# Fitting a minibinder to a bacterial DUF86 domain-containing protein

How do you cover a broad hydrophobic surface while satisfying the polar groups around it? On this bacterial DUF86 domain-containing protein, the helices present aliphatic and aromatic side chains, bordered by glutamates, serines and exposed backbone.

Target: MNKSVKPHLFHILEECEFLVNKSENLSYSEFIKDQTLMRAFVRSLEIIGEAAKNIDSDFRAEHPEIPWKSMAGMRDKLYT

Starting 78-residue minibinder: MLSKREREYLELIEFLAPLIEALQSLSSREEIAQAYFLLLSAIRSGGPEAVETFKEAPEKGASFEDYKKAFDRFRKRR

Predicted complex (target, then binder):
């Protein structure tokens, strides 16, 4: 496993953990009233996509079940 | 080498990442964030089966309201 892959994968995991934890503690009606949290969700998706773009192609080939291109594409879509 | 913890979160990424592609039909960043929140909530309560319902909605040209309806179905199952 390439050492440079671990930081990016960990970064994705941190953002996913944030999203899961915040959705666990919050109702949908509370979420849509919280502009700051909604922006944080968008940012987490951007970070996930950016980290996916930086993951080594050999590692990505080892995990074809993960849609790396779609993750990177979402970051591009969210980028302004 | 990935630890057991890292592999568990990689499996979570496997569930969440395909939903990112489904959300491409939405153009509003706020709608995307809201739909993603609903999908995470559905996965937490309903497991992997929630993903299949959400994938079907986007394939039919789903609106944000269609994602919300899919979540309401999983919420009632709890």
């Amino acid at each position: 496993m390439n050492k440079s892959v671990k930081p990016h994968l960990f970064h994705i995991l941190e953002e996913c953990e944030f999203l899961v934890n915040k959705s666990e503690n919050l109702s949908y009606s509370e979420f849509i009233k919280d502009q700051t949290l909604m922006r944080a969700f968008v940012r987490s998706l951007e970070i996930i996509g950016e980290a996916a773009k930086n993951i080594d192609s050999d590692f990505r080939a080892e995990h074809p079940e993960i849609p790396w291109k779609s993750m990177a594409g979402m970051r591009d879509k969210l980028y302004t | 080498m990935l630890s057991k913890r890292e592999r568990e979160y990689l499996e979570l990424i496997e569930f969440l990442a395909p939903l990112i592609e489904a959300l491409q039909s939405l153009s509003s960043r706020e709608e995307i964030a809201q739909a993603y929140f609903l999908l995470l909530s559905a996965i937490r309560s309903g497991g992997p089966e929630a993903v299949e319902t959400f994938k079907e909605a986007p394939e039919k040209g789903a609106s944000f309201e269609d994602y919300k309806k899919a979540f309401d179905r999983f919420r009632k199952r709890r």

All structures and outcomes here are computed from predicted interfaces rather than measured. Each step edits the incumbent, meaning the best design so far, and residues belong to the binder unless marked as the target's.

## Step 1: E14N and Q34F

The E14N/Q34F variant is predicted to bind far less strongly and is dropped. In the incumbent, Glu14 on helix 1 lies against target Glu65 and Ile66, while Gln34 on helix 2 hydrogen-bonds to target Tyr28. The variant cannot be placed reliably. A rigid phenyl ring may fit poorly at position 34, but either edit could be responsible.

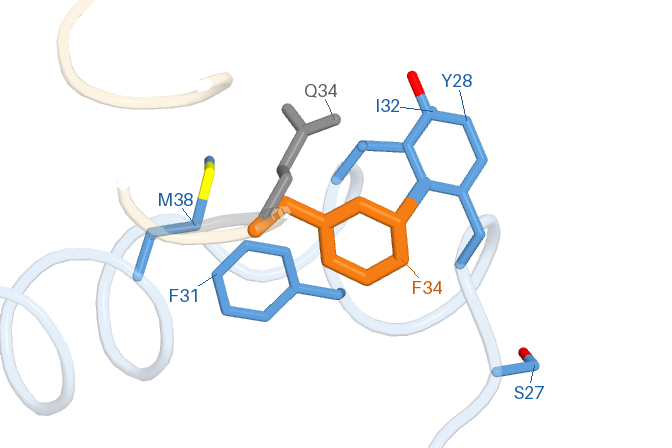
Q34F near target Tyr28, Phe31, Ile32 and Met38, with the old side chain gray, the new one orange and target residues blue. These views use one predicted model apiece and draw its polar contacts as dashes; only those that persist from model to model count as bonds in the text.

## Step 2: F37H and F64H

The predicted affinity conferred by F37H/F64H falls far below the incumbent's, so neither stays. Phe37 on helix 2 sits among target Ser23, Leu26, Ser27, Tyr28, Phe31 and Phe41, and Phe64 on helix 4 also meets target Tyr28. No dependable binding geometry emerges for the variant, perhaps because polar imidazoles are costlier to bury.

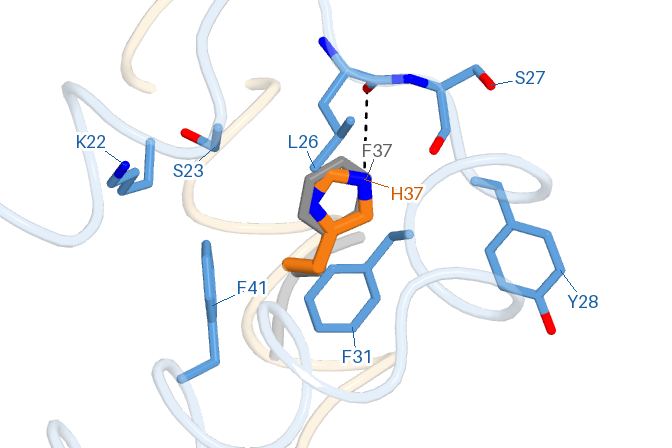
F37H among target Leu26, Tyr28, Phe31 and Phe41.

## Step 3: L10K and E21T

L10K/E21T leaves modelled binding about as potent as before, so the incumbent stands. On helix 1, Lys10 gives up leucine's contacts with target Leu9 and Ile66 but forms a salt bridge to target Glu65, plausibly an even trade. Thr21 preserves the hydrogen bond to target Ser70.

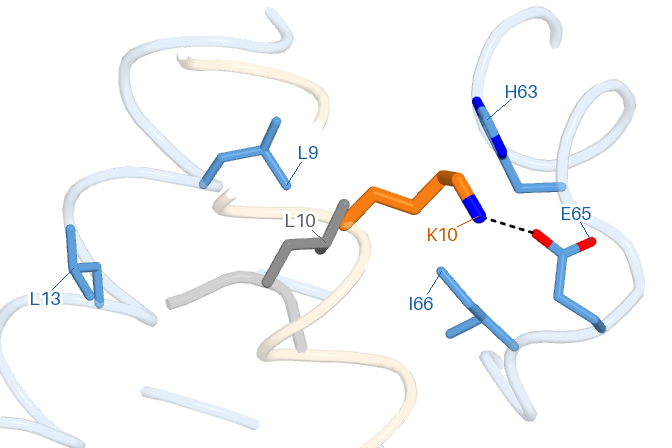
L10K near target Leu9, His63, Glu65 and Ile66.

## Step 4: Q34M and Y36F

The Q34M/Y36F variant is expected to bind more strongly and becomes the incumbent. Met34 loses the hydrogen bond to target Tyr28 and the contact with target Phe31, but still nestles against target Tyr28, Ile32 and Met38. Also on helix 2, Phe36 keeps target Leu19 and Leu45 and adds target Phe41. Both edits remove polar groups from hydrophobic surroundings, which may explain their joint benefit.

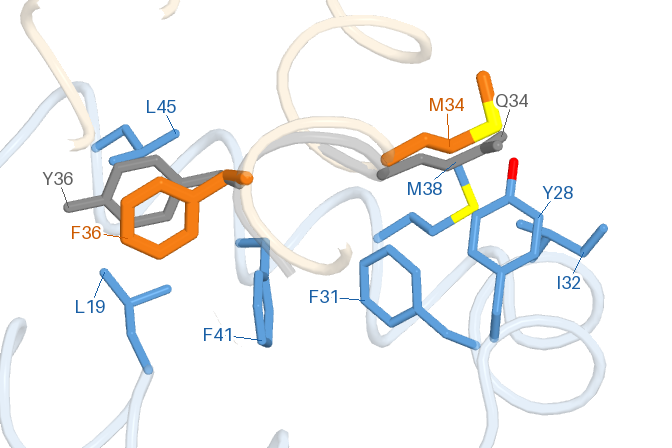
Q34M and Y36F with target Leu19, Tyr28, Met38 and Phe41.

## Step 5: E30H and F64M

The computed affinity of E30H/F64M trails the incumbent's, and the pair is discarded. His30 on helix 2 touches target Met38 as glutamate does. Met64, however, only grazes target Tyr28, and Ala33 loses target Phe31. Looser packing around these aromatics is a possible cause.

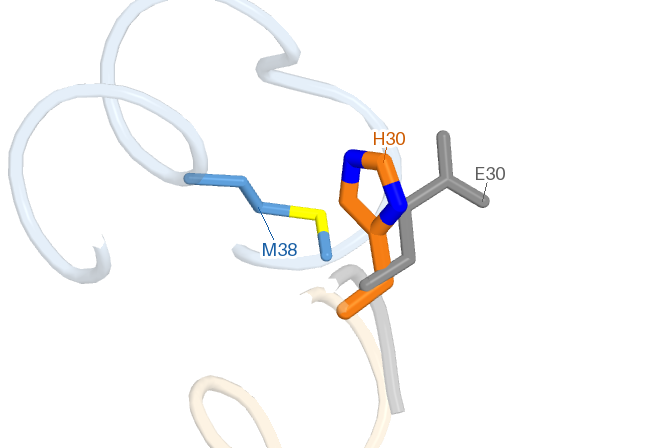
E30H beside target Met38.

## Step 6: F37M

F37M renders predicted binding far less potent, so Phe37 stays. Methionine retains target Ser23, Leu26 and Phe31 but loses target Ser27, Tyr28 and Phe41. This single edit suggests that the pocket needs the breadth of a ring as well as hydrophobicity.

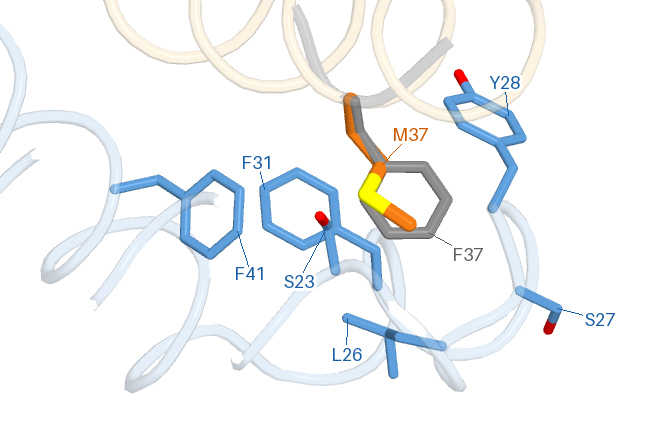
F37M among target Ser23, Leu26, Tyr28 and Phe31.

## Step 7: E6A and L16N

The E6A/L16N variant is modelled as binding far less strongly and is set aside. On the incumbent's helix 1, Glu6 forms a salt bridge with target Lys6, and Leu16 covers target Cys16. The variant's placement is uncertain. Removing a charge pair and putting an amide on a nonpolar patch could both hurt.

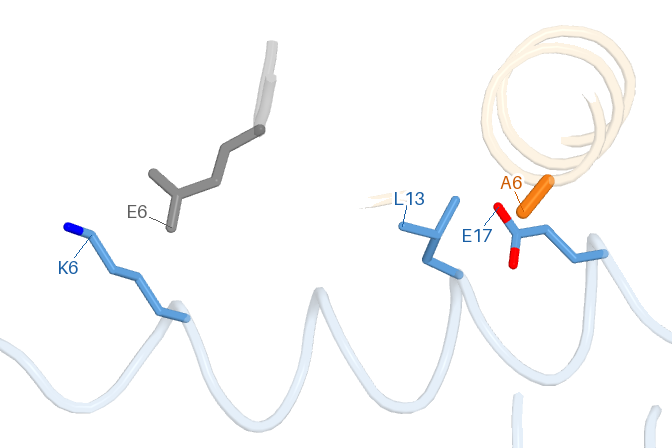
E6A near target Lys6, Leu13 and Glu17, with the variant overlaid on the earlier design's pose.

## Step 8: Y9M and R29Y

The expected affinity with Y9M/R29Y is below the incumbent's, so neither is kept. Met9 on helix 1 retains target Leu13 and adds target Leu9 and Phe10. Tyr29 on helix 2 still meets target Val42, but lacks arginine's salt bridge to target Glu46 and hydrogen bond to the backbone of target Leu78. Ile32 also loses that leucine. These losses plausibly outweigh the added packing.

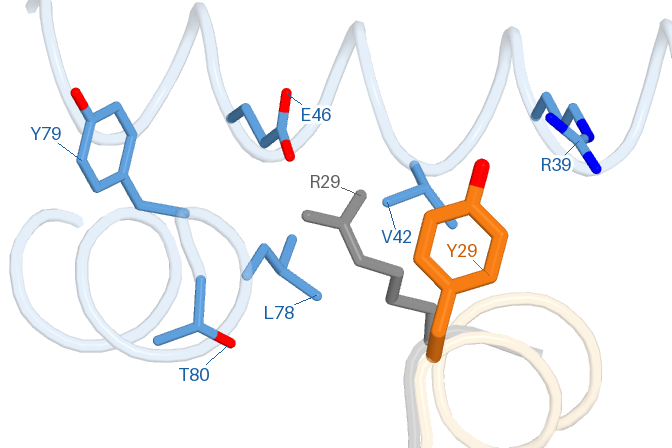
R29Y near target Val42, Glu46 and Leu78.

## Step 9: Y9K

Y9K makes computed binding more potent and joins the incumbent. Lys9 rests against target Leu13 just as tyrosine does, and Leu10 loses target His63, so the contacts do not explain the gain. A positive charge might suit nearby target Glu17, but no salt bridge appears.

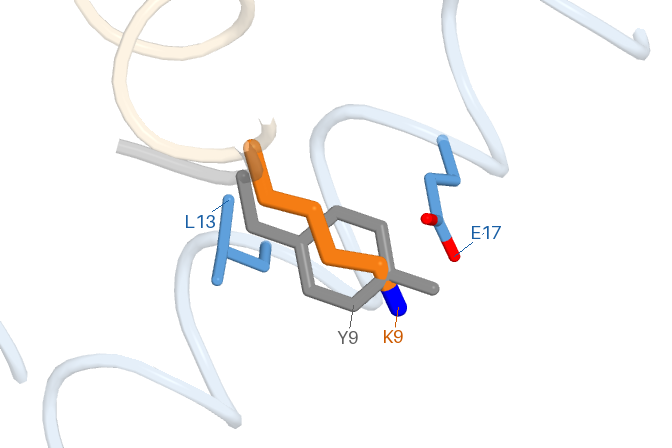
Y9K beside target Leu13 and Glu17.

## Step 10: E21M and F37Y

The E21M/F37Y variant is predicted to bind much more weakly and is dropped. Met21 stays against target Pro67 and Ser70 but loses the hydrogen bond to that serine. Tyr37 keeps the ring contacts and adds hydrogen bonds to the target backbone at Leu26 and Tyr28. These may not repay stripping water from its hydroxyl, though E21M could also be to blame.

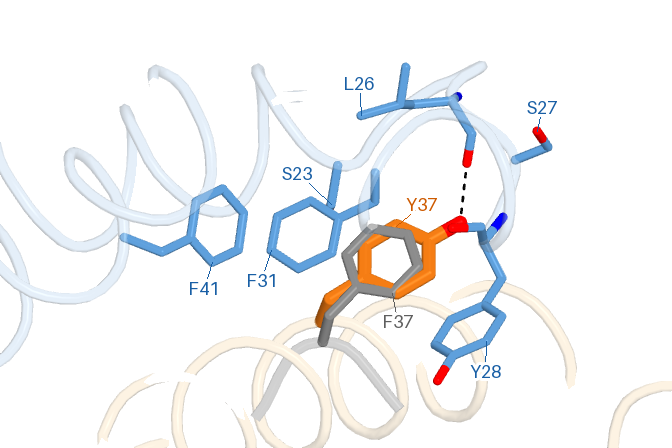
F37Y among target Leu26, Ser27, Tyr28 and Phe31.

## Step 11: I32M and R44M

The modelled affinity of I32M/R44M lags far behind the incumbent's, so both helix 2 edits are discarded. Ile32 contacts target Met74, Lys77 and Leu78, while Arg44 hydrogen-bonds to target Ser23 and the backbone of target Val20. The variant has no trustworthy placement. A methionine side chain cannot donate those bonds, and it may also replace branched isoleucine poorly.

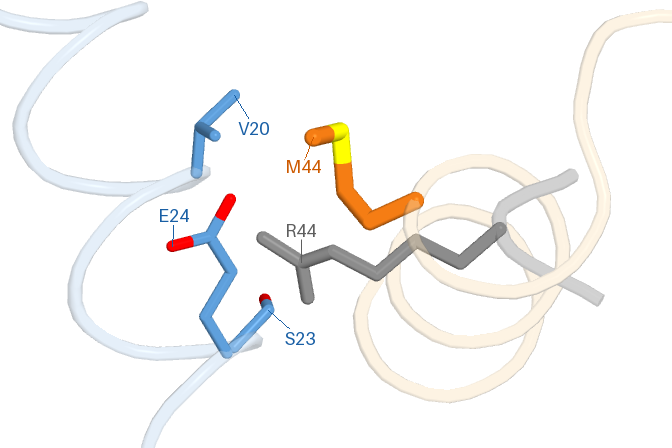
R44M near target Val20, Ser23 and Glu24.

## Step 12: E14H and L38H

E14H/L38H renders expected binding far less potent and is not retained. His14 replaces a like-charge encounter with target Glu65 by a hydrogen bond, and His38 on helix 2 keeps leucine's contact with target Tyr28. Nothing there accounts for the drop, although burying a polar ring at position 38 could be costly.

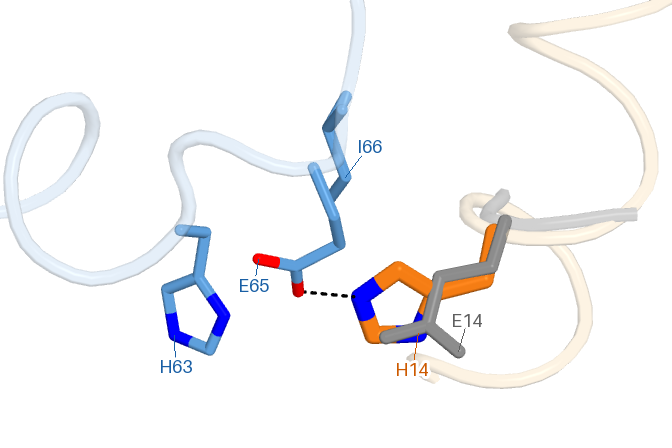
E14H near target His63, Glu65 and Ile66.

## Step 13: L12I and M34Q

The L12I/M34Q variant is computed to bind less strongly, so the incumbent holds. Ile12 on helix 1 keeps target Cys16 but loses target Glu17. Gln34 regains its hydrogen bond to target Tyr28, while Lys68 loses that tyrosine and Arg44 its bond to the backbone of target Ser23. This agrees with step 4 in suggesting a preference for Met34, though neither step isolates it.

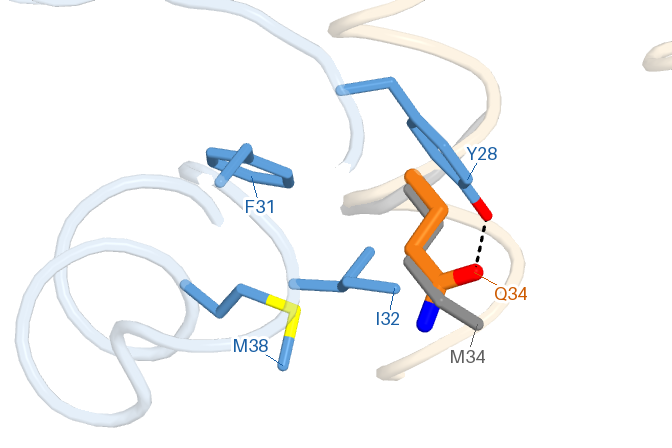
M34Q among target Tyr28, Phe31, Ile32 and Met38.

## Step 14: F37L

The predicted affinity conferred by F37L trails the incumbent's by a wide margin, so Phe37 remains. Like methionine, leucine loses target Ser27 and Tyr28. New contacts from Met34 to target Phe31 and Phe64 to target Tyr28 do not compensate. An aliphatic side chain apparently cannot fill this pocket as a flat ring does.

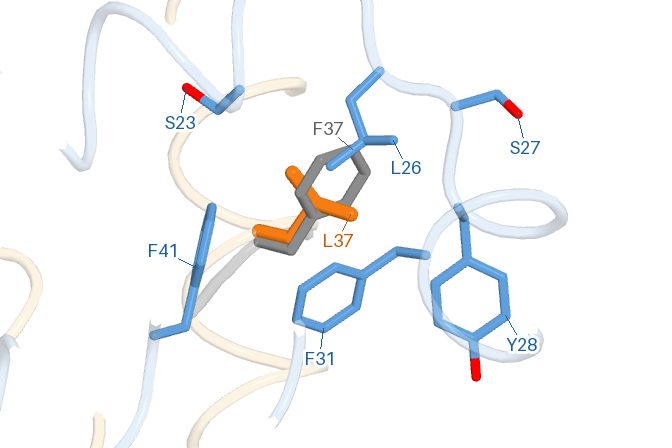
F37L among target Leu26, Ser27, Tyr28 and Phe31.

## Step 15: K9N and E14Q

K9N/E14Q makes modelled binding neither clearly more nor less potent, and the incumbent stays. Asn9 still touches target Leu13, and Gln14 swaps the like-charge pairing with target Glu65 for a hydrogen bond. Both edits may be neutral, or their effects may cancel.

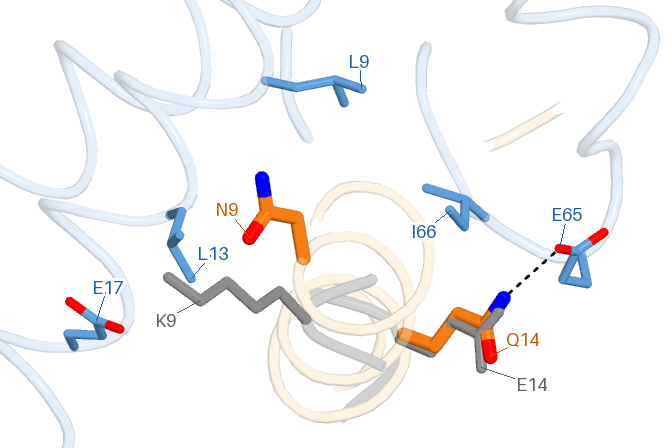
E14Q and K9N with target Leu13, Glu17, Glu65 and Ile66.

## Step 16: L2H and F64Q

The L2H/F64Q variant is expected to bind far less strongly and is dropped. In the N-terminal loop, His2 meets target Met1 in place of leucine's partner, target Phe59. Position 64 hardly reaches target Tyr28 either way, and Arg44 loses its bond to the backbone of target Ser23. Lost hydrophobic contact or disturbed packing within the binder might contribute.

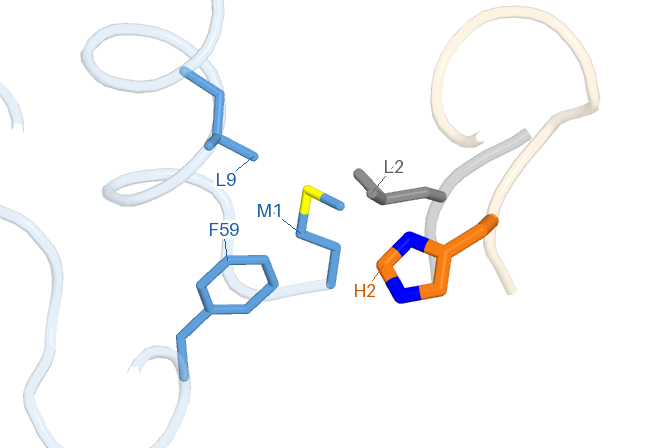
L2H near target Met1, Leu9 and Phe59.

## Step 17: P18Y and E21K

The computed affinity conferred by P18Y/E21K exceeds the incumbent's, and both are kept. Pro18 only brushes target Pro67, whereas Tyr18 lies against it and hydrogen-bonds to the backbone of target Glu65. Lys21 touches target Ser70 without glutamate's hydrogen bond, and Gln24 shifts its bond from that serine's backbone to its side chain. Glu6 loses its salt bridge to target Lys6. Removing proline may also steady helix 1, but neither edit can take sole credit.

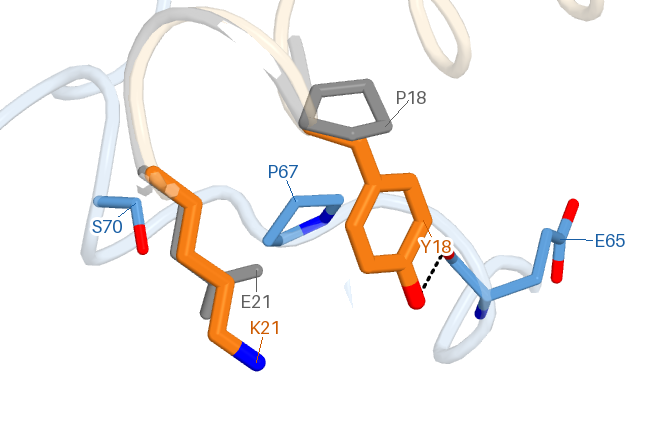
E21K and P18Y near target Glu65, Pro67 and Ser70.

## What this target wants from a binder

The best design carries Y9K, P18Y, E21K, Q34M and Y36F. Its interface is modelled with confidence, and it is predicted to bind far more strongly than the starting design.

Final sequence: MLSKREREKLELIEFLAYLIKALQSLSSREEIAMAFFLLLSAIRSGGPEAVETFKEAPEKGASFEDYKKAFDRFRKRR

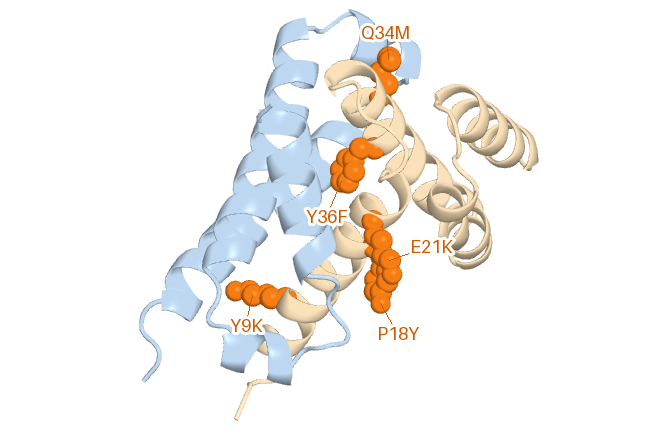
The final complex, with the target pale blue, the binder pale orange and side chains that differ from the start as orange spheres.

The predictions most clearly favor phenylalanine at position 37, against target Tyr28 and Phe31. They also favor the nonpolar pair Met34 and Phe36, alongside a hydrophobic face that includes Leu16, Ile32, Leu38 and the untested Ile13 and Ile20. At the rim, they favor Lys9 over tyrosine, Tyr18 together with Lys21, and, on evidence from paired edits, arginines at 29 and 44 to reach target Glu46 and exposed backbone.

The same predictions argue against aliphatic replacements for Phe37 and, less directly, against polar groups at positions 16, 37 and 38 or replacing Leu2 and Phe64. Avoid judging an edit by a new hydrogen bond alone, since several variants gain one and still lose predicted affinity.